Client: The target is an AraC family transcriptional regulator from Aeromonas: MQGYILKNLSKKISIDELAAFVDLNPSYATTLFRKEVGLSPVEFIVSKRIEYVKFLLVTTNKPILDIAMDAGFGSSSRFYDAFTAAVNLTPVAYRKKHSKHHM

The starting binder is a nanobody, numbered sequentially along its chain: QVQLAETGGGLVQPGGARTLSCAASESIDLLNAMGWYRQAPGKPRELVAEITVTGKKNYGDSLKGRFTISRDNAANTVNLQMNNLAPEDTALYYCNAEQVSLFTSEDYWGQGTQVTVSS

Structure prediction before any mutation:
């Protein structure tokens, strides 16, 4: 069990595989994931969404909320909270500061 | 699917206190946020309190001093302590949870529990 977890956490495992693993022992799985990855499974998913949002903010002129929806956010308030917590800037400010290919 | 079951509603006297509890069918550590909303007849549903997986708490306007949300990981519940209740707090209280995947978010709702503050 633990060997499978460690091996698959060091490789990009699918969300379905992660969900199945967590179903076996949710508390233990979450603790082990955090130990190996440094984030809970939910925090990891949200961090990946924010990385994708940052990429789109810099490389496109798409409206902010369209980008948030493309990244999977279902609530604008939760999107702004997550982005600001991770980046310490609003999405608009981030785009303005970092875009050299702004169309 | 995430199933949510509310308990703790009922009739309460003005100035009284009550604790609502929401049990989840999935580990609450796997839910991005859980919280409580309420709806009085003829009014829109409004946020009462929510707590995120990281422990951040958000409260509806003017409720922070009277209402407290907390997680109980051992019981796998999210609890709402309500103090100094008034007739305007009469409403159907719903538990909500947000489950996230890489590309989508889903909200789940309980059936609601009625809190009635008598005059």
């Amino acid at each position: 069990m633990q060997g499978y977890i460690l091996k698959n956490l060091s490789k990009k495992i699918s969300i379905d595989e992660l969900a199945a693993f967590v179903d076996l022992n949710p508390s233990y799985a979450t603790t082990l994931f955090r130990k190996e990855v440094g984030l809970s499974p939910v925090e990891f998913i949200v961090s990946k969404r924010i990385e994708y949002v940052k990429f789109l903010l810099v490389t496109t002129n798409k409206p902010i909320l369209d980008i948030a929806m493309d990244a999977g956010f279902g609530s604008s308030s939760r999107f702004y909270d997550a982005f600001t917590a991770a980046v310490n800037l609003t999405p608009v400010a981030y785009r303005k500061k970092h875009s050299k290919h702004h169309m | 699917q995430v199933q949510l079951a509310e308990t703790g509603g009922g009739l309460v006297q003005p100035g009284g206190a009550r604790t609502l509890s929401c049990a989840a069918s999935e580990s609450i550590d796997l839910l991005n946020a859980m919280g409580w909303y309420r709806q009085a007849p003829g009014k829109p549903r409004e946020l009462v309190a929510e707590i995120t997986v990281t422990g951040k708490k958000n409260y509806g306007d003017s409720l922070k001093g009277r209402f407290t949300i907390s997680r109980d990981n051992a019981a796998n519940t999210v609890n709402l302590q309500m103090n100094n209740l008034a007739p305007e707090d009469t409403a159907l209280y719903y538990c909500n949870a947000e489950q996230v995947s890489l590309f989508t978010s889903e909200d789940y709702w309980g059936q609601g529990t009625q809190v009635t503050v008598s005059s």

How does it sit?

Consultant: Every structure and outcome here is a prediction, with no measured affinity behind it. The binder's CDR3 loop hydrogen-bonds to target R49 and G72, while binder E50, E98 and D107 form salt bridges with target R78. Binder N32 and V53 rest against target V42, and binder K56 pairs with target D81. Each step is compared with the incumbent, the best design so far.

Client: Do D29E, N32Y, T104S and S105T make this binder stickier? D29 grazes target V42, N32 rests on it, T104 and S105 bond to target R49, and S105 also holds G72.

Consultant: No, it is predicted to be about equally sticky, so the start remains the incumbent. E29 reaches target T30, Y32 adds V46 and R78, and T105 adds G74. Binder D107 loses its salt bridge, so gains and losses may cancel.

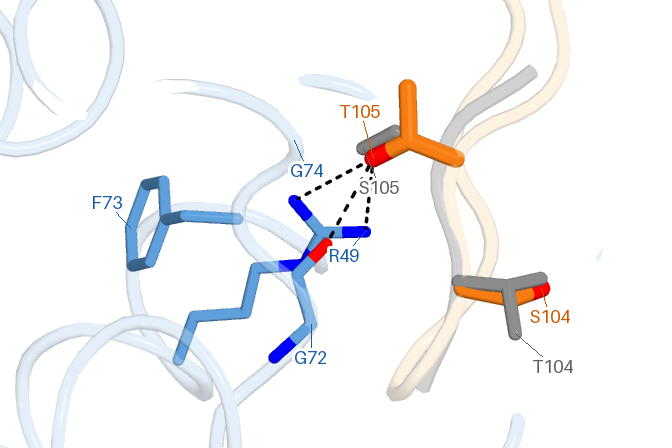
Binder S105T and T104S near target R49 and G72, with old side chains gray, new ones orange and target residues blue. Throughout, dashed lines are the polar contacts of just the one model drawn; the text follows the consensus of the predictions, so the two can differ.

Client: Are L31Y and F103R favourable or unfavourable? L31 brushes target V42, and F103 brushes R49, A71 and G72.

Consultant: Neither; they look neutral in the prediction and are dropped. Y31 and R103 hardly meet the target, which probably explains it.

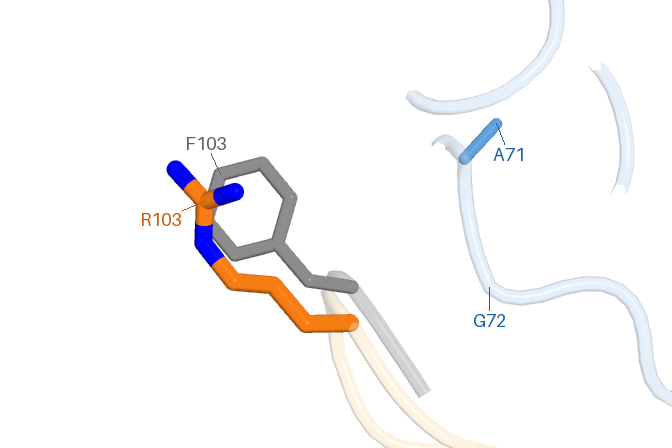
Binder F103R near target A71 and G72.

Client: With N32F and T52L, should we expect improvement? N32 rests on target V42, and T52 has no lasting contact.

Consultant: Yes, improvement is expected, and this becomes the incumbent. F32 lies against target V46, F73, R78 and A82, and L52 against R78 and D81. Burying more nonpolar surface plausibly helps, though tyrosine at 32 came in a neutral set and neither substitution is isolated.

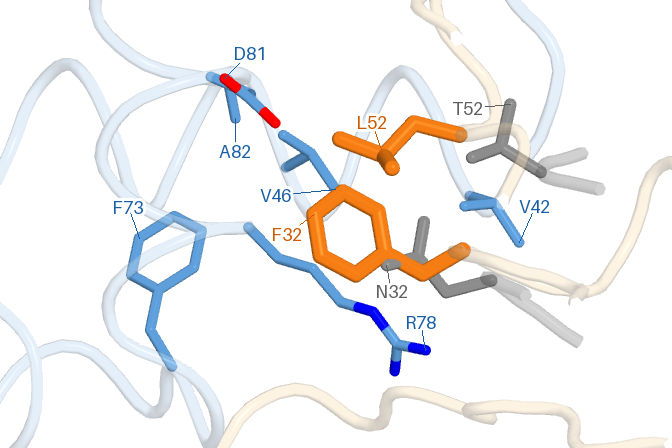
Binder N32F and T52L near target V46, F73, R78 and D81.

Client: Do E26D, L30I, N96V and S105N make a gain-of-binding variant? E26 skims target P26, L30 rests on P41, N96 bonds to R78, and S105 to R49 and G72.

Consultant: No, it loses predicted binding heavily, and no reliable pose emerges. Valine cannot make N96's side-chain hydrogen bond, and asparagine may fit poorly at 105, but the cause is unresolved.

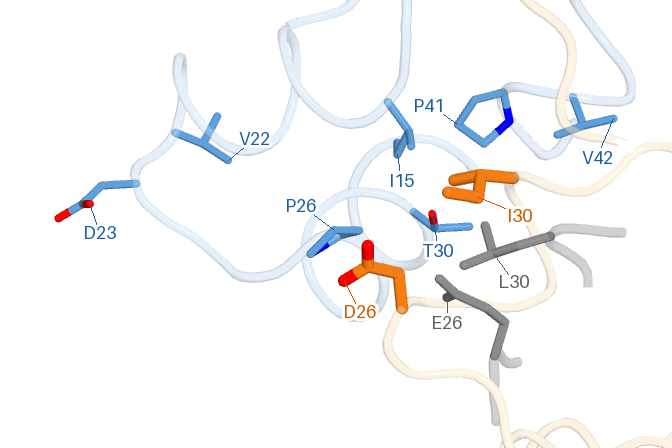
Binder L30I and E26D near target P26 and P41.

Client: Do F103S and D107Y make it stickier? F103 skims target R49 and G72, and D107 forms a salt bridge with R78.

Consultant: Yes, it is predicted to be stickier, and both carry forward. Neither new residue makes much contact, and the bridge is gone. Binder L30 and F32 settle onto target V42, and S101 onto K11, but other contacts disappear, so the gain has no clear explanation.

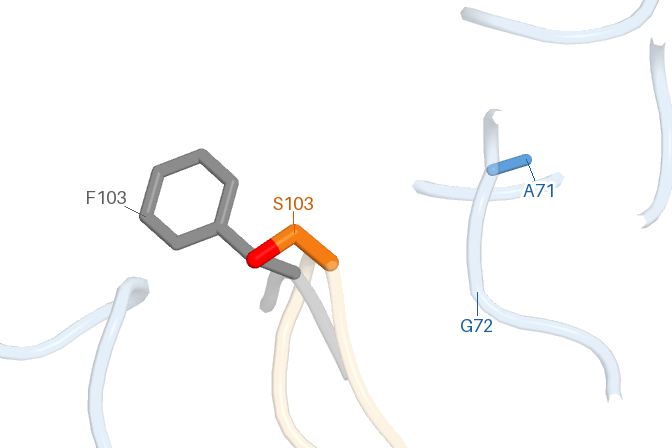
Binder F103S near target A71 and G72, with the old binder laid onto the new pose.

Client: Are Y107P and Y108R favourable? Y107 lightly touches target G74, S75 and R78, and Y108 brushes K12.

Consultant: They are predicted to be strongly unfavourable, leaving no trustworthy pose. Proline may distort the base of CDR3, and arginine may be repelled by target K12.

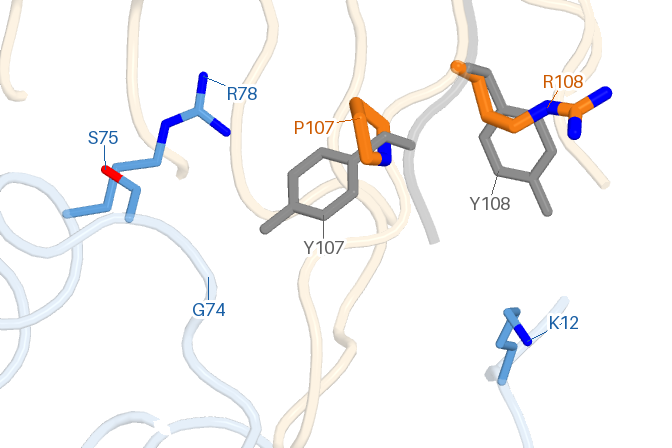
Binder Y107P and Y108R near target K12 and R78, laid onto the earlier pose.

Client: Should L31E, A33S and Y107F improve it? L31 grazes target V42, A33 rests on R78, and Y107 sits loosely by G74, S75 and R78.

Consultant: No, expect a steep decline, with the placement left uncertain. Added polarity at 31 and 33 might disturb nonpolar packing, but such modest contacts do not explain so large a loss.

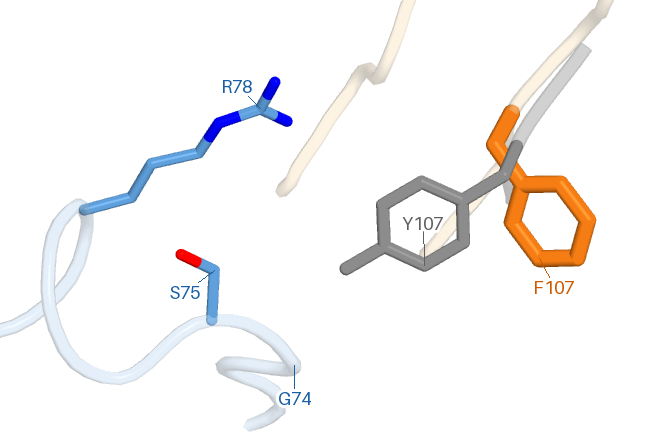
Binder Y107F near target G74, S75 and R78, laid onto the earlier pose.

Client: Would E50R with L102I gain binding? E50 pairs with target R78, while L102 lies against L9 and K48 and bonds through its backbone to L9 and R49.

Consultant: No, predicted binding falls sharply, and no convincing pose remains. Arginine at 50 would face the positive R78, a likely clash of charges. Isoleucine's branching near the backbone could also strain the loop.

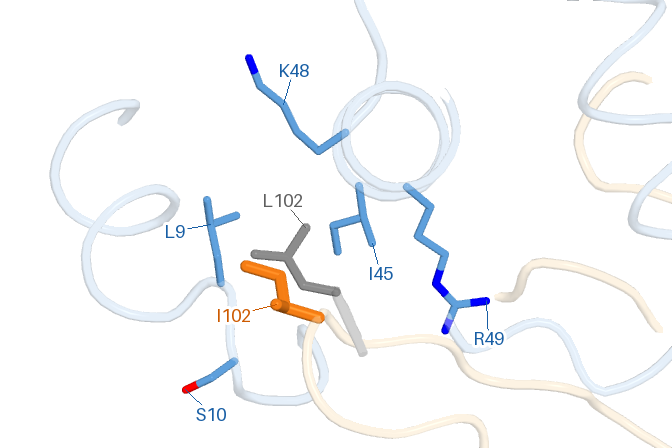
Binder L102I near target L9, K48 and R49, laid onto the earlier pose.

Client: Do E26P, L30E, E50Y and S105N make it stickier? E26 contacts target S14 and I15 near D16, L30 lies on I15, P41 and V42, E50 pairs with R78, and S105 holds R49 and G72.

Consultant: No, it is modelled as far less sticky, without a dependable pose. The set removes a salt bridge and puts charge into a nonpolar contact; either could be costly.

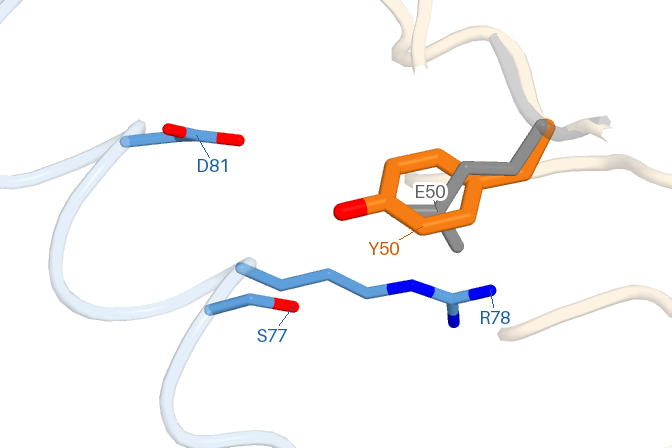
Binder E50Y near target R78 and D81, laid onto the earlier pose.

Client: Are F32L and Y107Q favourable or unfavourable? F32 covers target V42, V46 and R78, and Y107 skims G74, S75 and R78.

Consultant: Very unfavourable, by prediction. L32 keeps only target V42, Q107 has no persistent contact, and binder L30, A33 and L102 lose some packing. Leucine seems unable to span what the ring covers, though Q107 may share the blame.

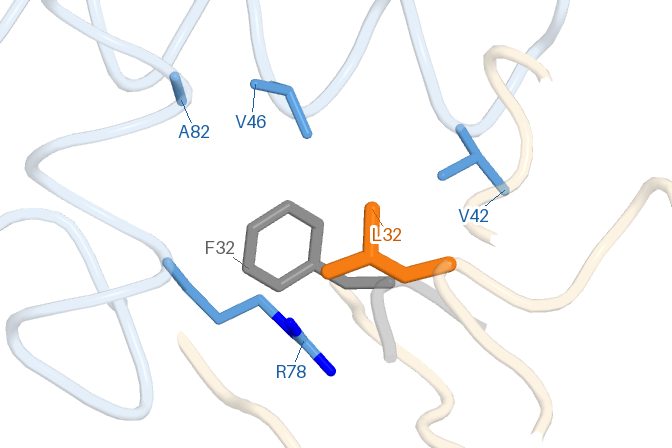
Binder F32L near target V42, V46 and R78.

Client: If we introduce E98Y, S101W and E106D, should it improve? E98 pairs with target R78, S101 touches K11 and K12 and bonds to R49, and E106 pairs with K12.

Consultant: No, expect a large decline and no settled pose. Tyrosine removes a charge partner for R78, tryptophan may crowd the loop, and the shorter aspartate may miss K12.

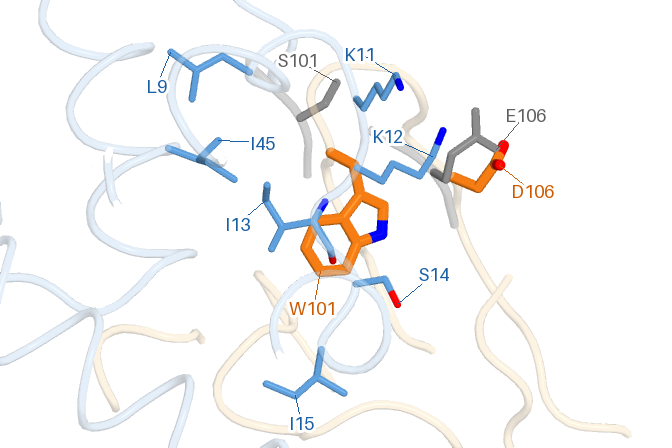
Binder S101W and E106D near target K11 and K12, laid onto the earlier pose.

Client: Is K56E with N58T a gain-of-binding variant? K56 forms a salt bridge with target D81, and N58 hydrogen-bonds to it.

Consultant: No, it loses predicted binding. T58 keeps the hydrogen bond, but E56 scarcely reaches D81. Turning attraction into repulsion is the likelier cause.

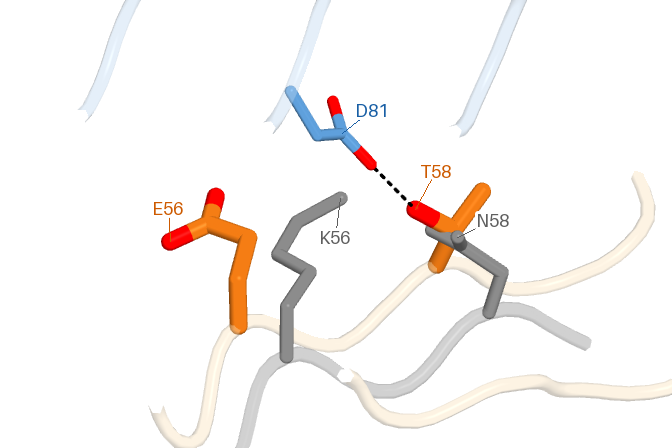
Binder K56E and N58T near target D81.

Client: Do L30S, N58P and S103I make it stickier? L30 lies on target I15, P41 and V42, N58 bonds to D81, and S103 brushes R49, A71 and G72.

Consultant: No, it is computed to be less sticky. S30 only grazes V42, P58 loses the bond to D81, and I103 adds nothing. The lost packing and hydrogen bond may both matter.

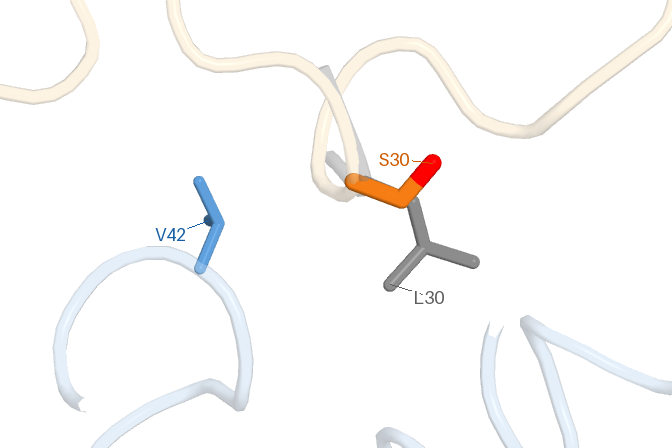
Binder L30S near target V42, with the old binder laid onto the new pose.

Client: Are E50Q and Y107L favourable? E50 pairs with target R78, and Y107 makes glancing contact with G74, S75 and R78.

Consultant: They are predicted to be highly unfavourable, with no credible pose. Glutamine keeps glutamate's size without its charge. Together with the arginine and tyrosine variants, this suggests 50 needs an acid, although it never changes alone.

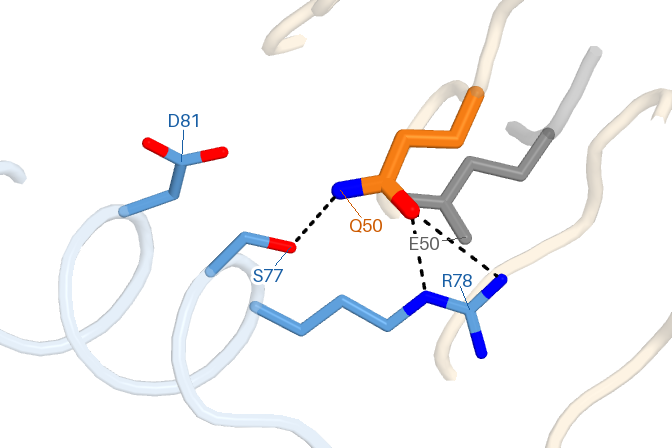
Binder E50Q near target R78 and D81.

Client: Should F32N, S103F, T104S and Y107D improve it? F32 covers target V42, V46 and R78, T104 bonds to R49, S103 brushes that region, and Y107 skims R78.

Consultant: No, expect a decline. The pose shifts; F103 meets target Y52 and D107 regains its bridge to R78, but N32 keeps only V42. Losing the ring at 32 plausibly outweighs those gains.

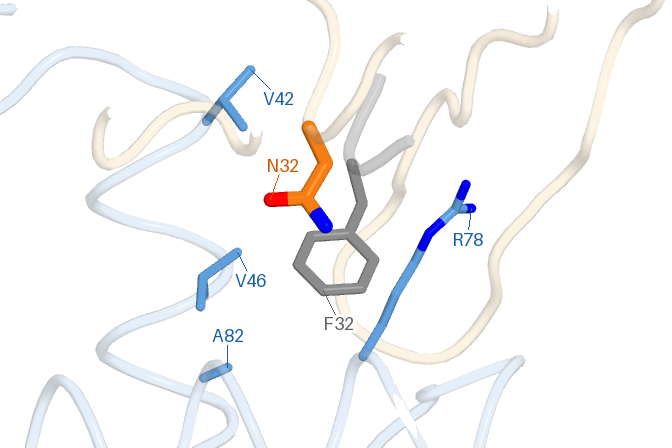
Binder F32N near target V42, V46 and R78.

Client: Would V100W, T104K and S105T gain binding? V100 rests on target I45 and R49, T104's backbone bonds to R49, and S105 holds R49 and G72.

Consultant: Yes, predicted binding rises, making this the incumbent. W100 extends to target V46, F73 and R78, K104 keeps the backbone bond, and T105 adds packing and a hydrogen bond at G74. Filling nonpolar space with the large ring is a plausible reason, since T105 also appeared in a neutral set.

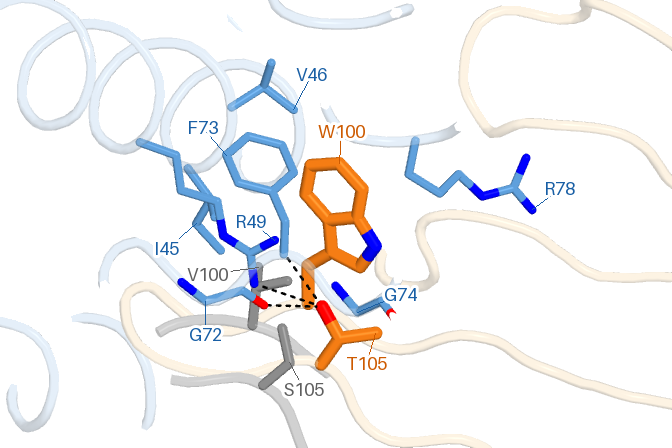
Binder V100W and S105T near target V46, R49, F73 and G74.

Client: Do L52E, E98N, S103T and T105N make it stickier? L52 grazes target R78, E98 pairs with it, S103 grazes G72, and T105 holds R49, G72 and G74.

Consultant: No, it is predicted to be much less sticky, and its placement is unreliable. The same collapse accompanies every variant lacking E98 or carrying N105, so both changes are suspects.

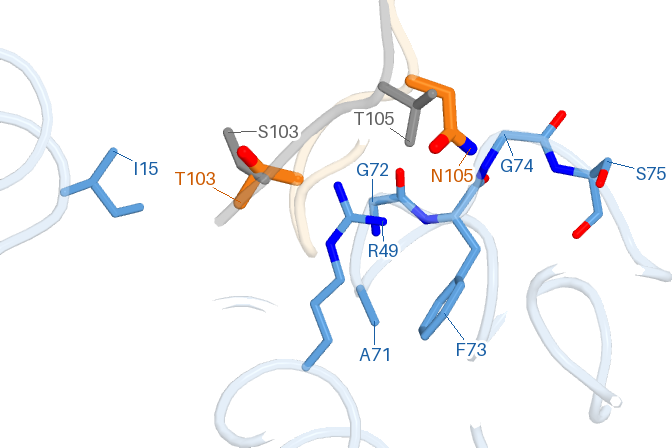
Binder T105N and S103T near target R49, G72 and G74, laid onto the earlier pose.

Client: Are W100L and K104E favourable or unfavourable? W100 covers target I45, V46, R49, F73 and R78, and K104's backbone bonds to R49.

Consultant: The prediction is strongly unfavourable. L100 keeps only I45 and R49, and binder T105 loses its bond to target G74. E104 retains the backbone bond, so reduced packing seems likelier, though the charge reversal may contribute.

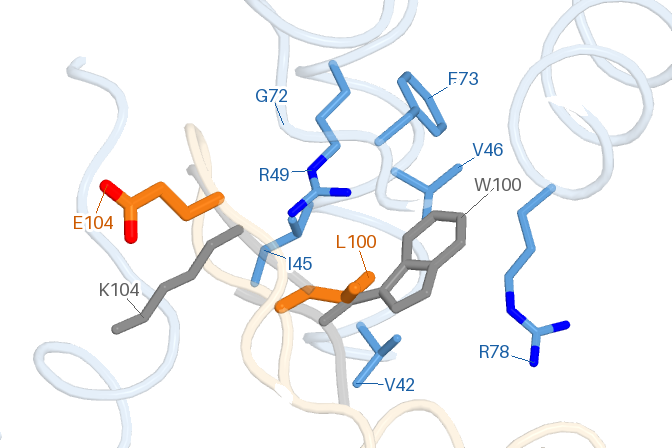
Binder W100L and K104E near target I45, V46 and R49.

Client: With D29E, T54S, W100Y and S103F, should we expect improvement? D29 brushes target V42, T54 has no stable contact, W100 spans I45, V46, R49, F73 and R78, and S103 brushes G72.

Consultant: Yes, improvement is expected, and all carry forward. Y100 keeps target I45, V46 and R49, while F103 now lies against R49, Y52 and A71. E29 and S54 make little or no contact. Phenylalanine at 103 was in lower-ranked designs earlier, so any benefit probably depends on neighbours that seat it properly.

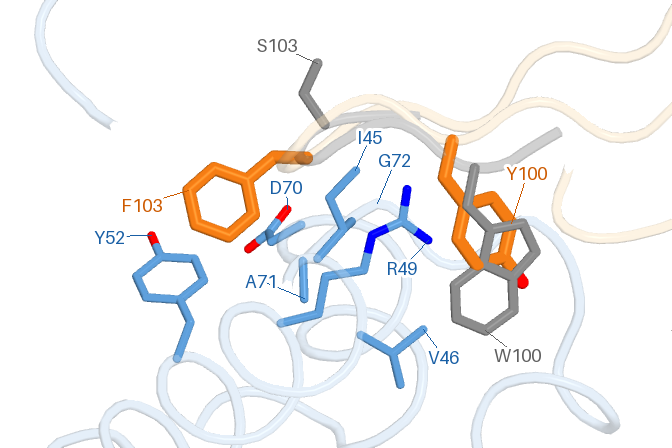
Binder W100Y and S103F near target V46, R49, Y52 and A71.

Client: Which design is best overall?

Consultant: That one, with a confidently modelled interface and predicted binding far better than the start. It carries D29E, N32F, T52L, T54S, V100Y, T104K, S105T and D107Y, with F103 restored.

Its sequence is: QVQLAETGGGLVQPGGARTLSCAASESIELLFAMGWYRQAPGKPRELVAEILVSGKKNYGDSLKGRFTISRDNAANTVNLQMNNLAPEDTALYYCNAEQYSLFKTEYYWGQGTQVTVSS

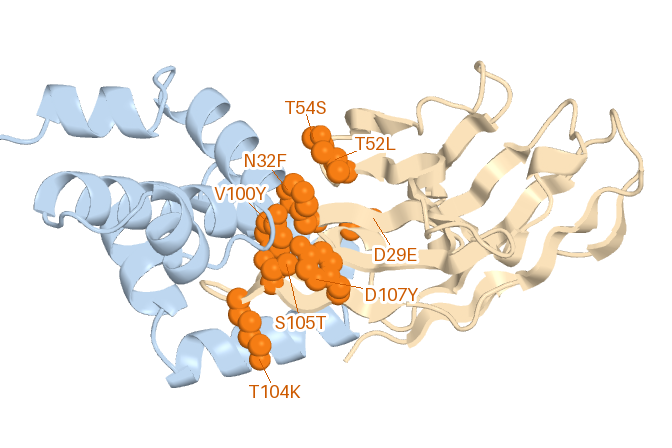
The whole final complex, with the target pale blue, the binder pale orange and side chains that differ from the start as orange spheres.

Client: What does this target want from a binder?

Consultant: The predictions favour acids at binder 50 and 98 facing target R78, and aromatic rings at 32 and 100 over the patch around target V42, I45 and V46. They favour a CDR3 backbone that hydrogen-bonds to target R49, with threonine or serine at 105 holding G72. Leucine at 30 suits target P41, lysine at 56 suits D81, and phenylalanine at 103 can cover Y52 and A71.

They disfavour removing those acids, shrinking the rings to leucine, polar residues at 30, and asparagine at 105. Tyrosine at 107 also seems worth keeping despite its light contact. Because substitutions always come in groups, each preference remains an inference.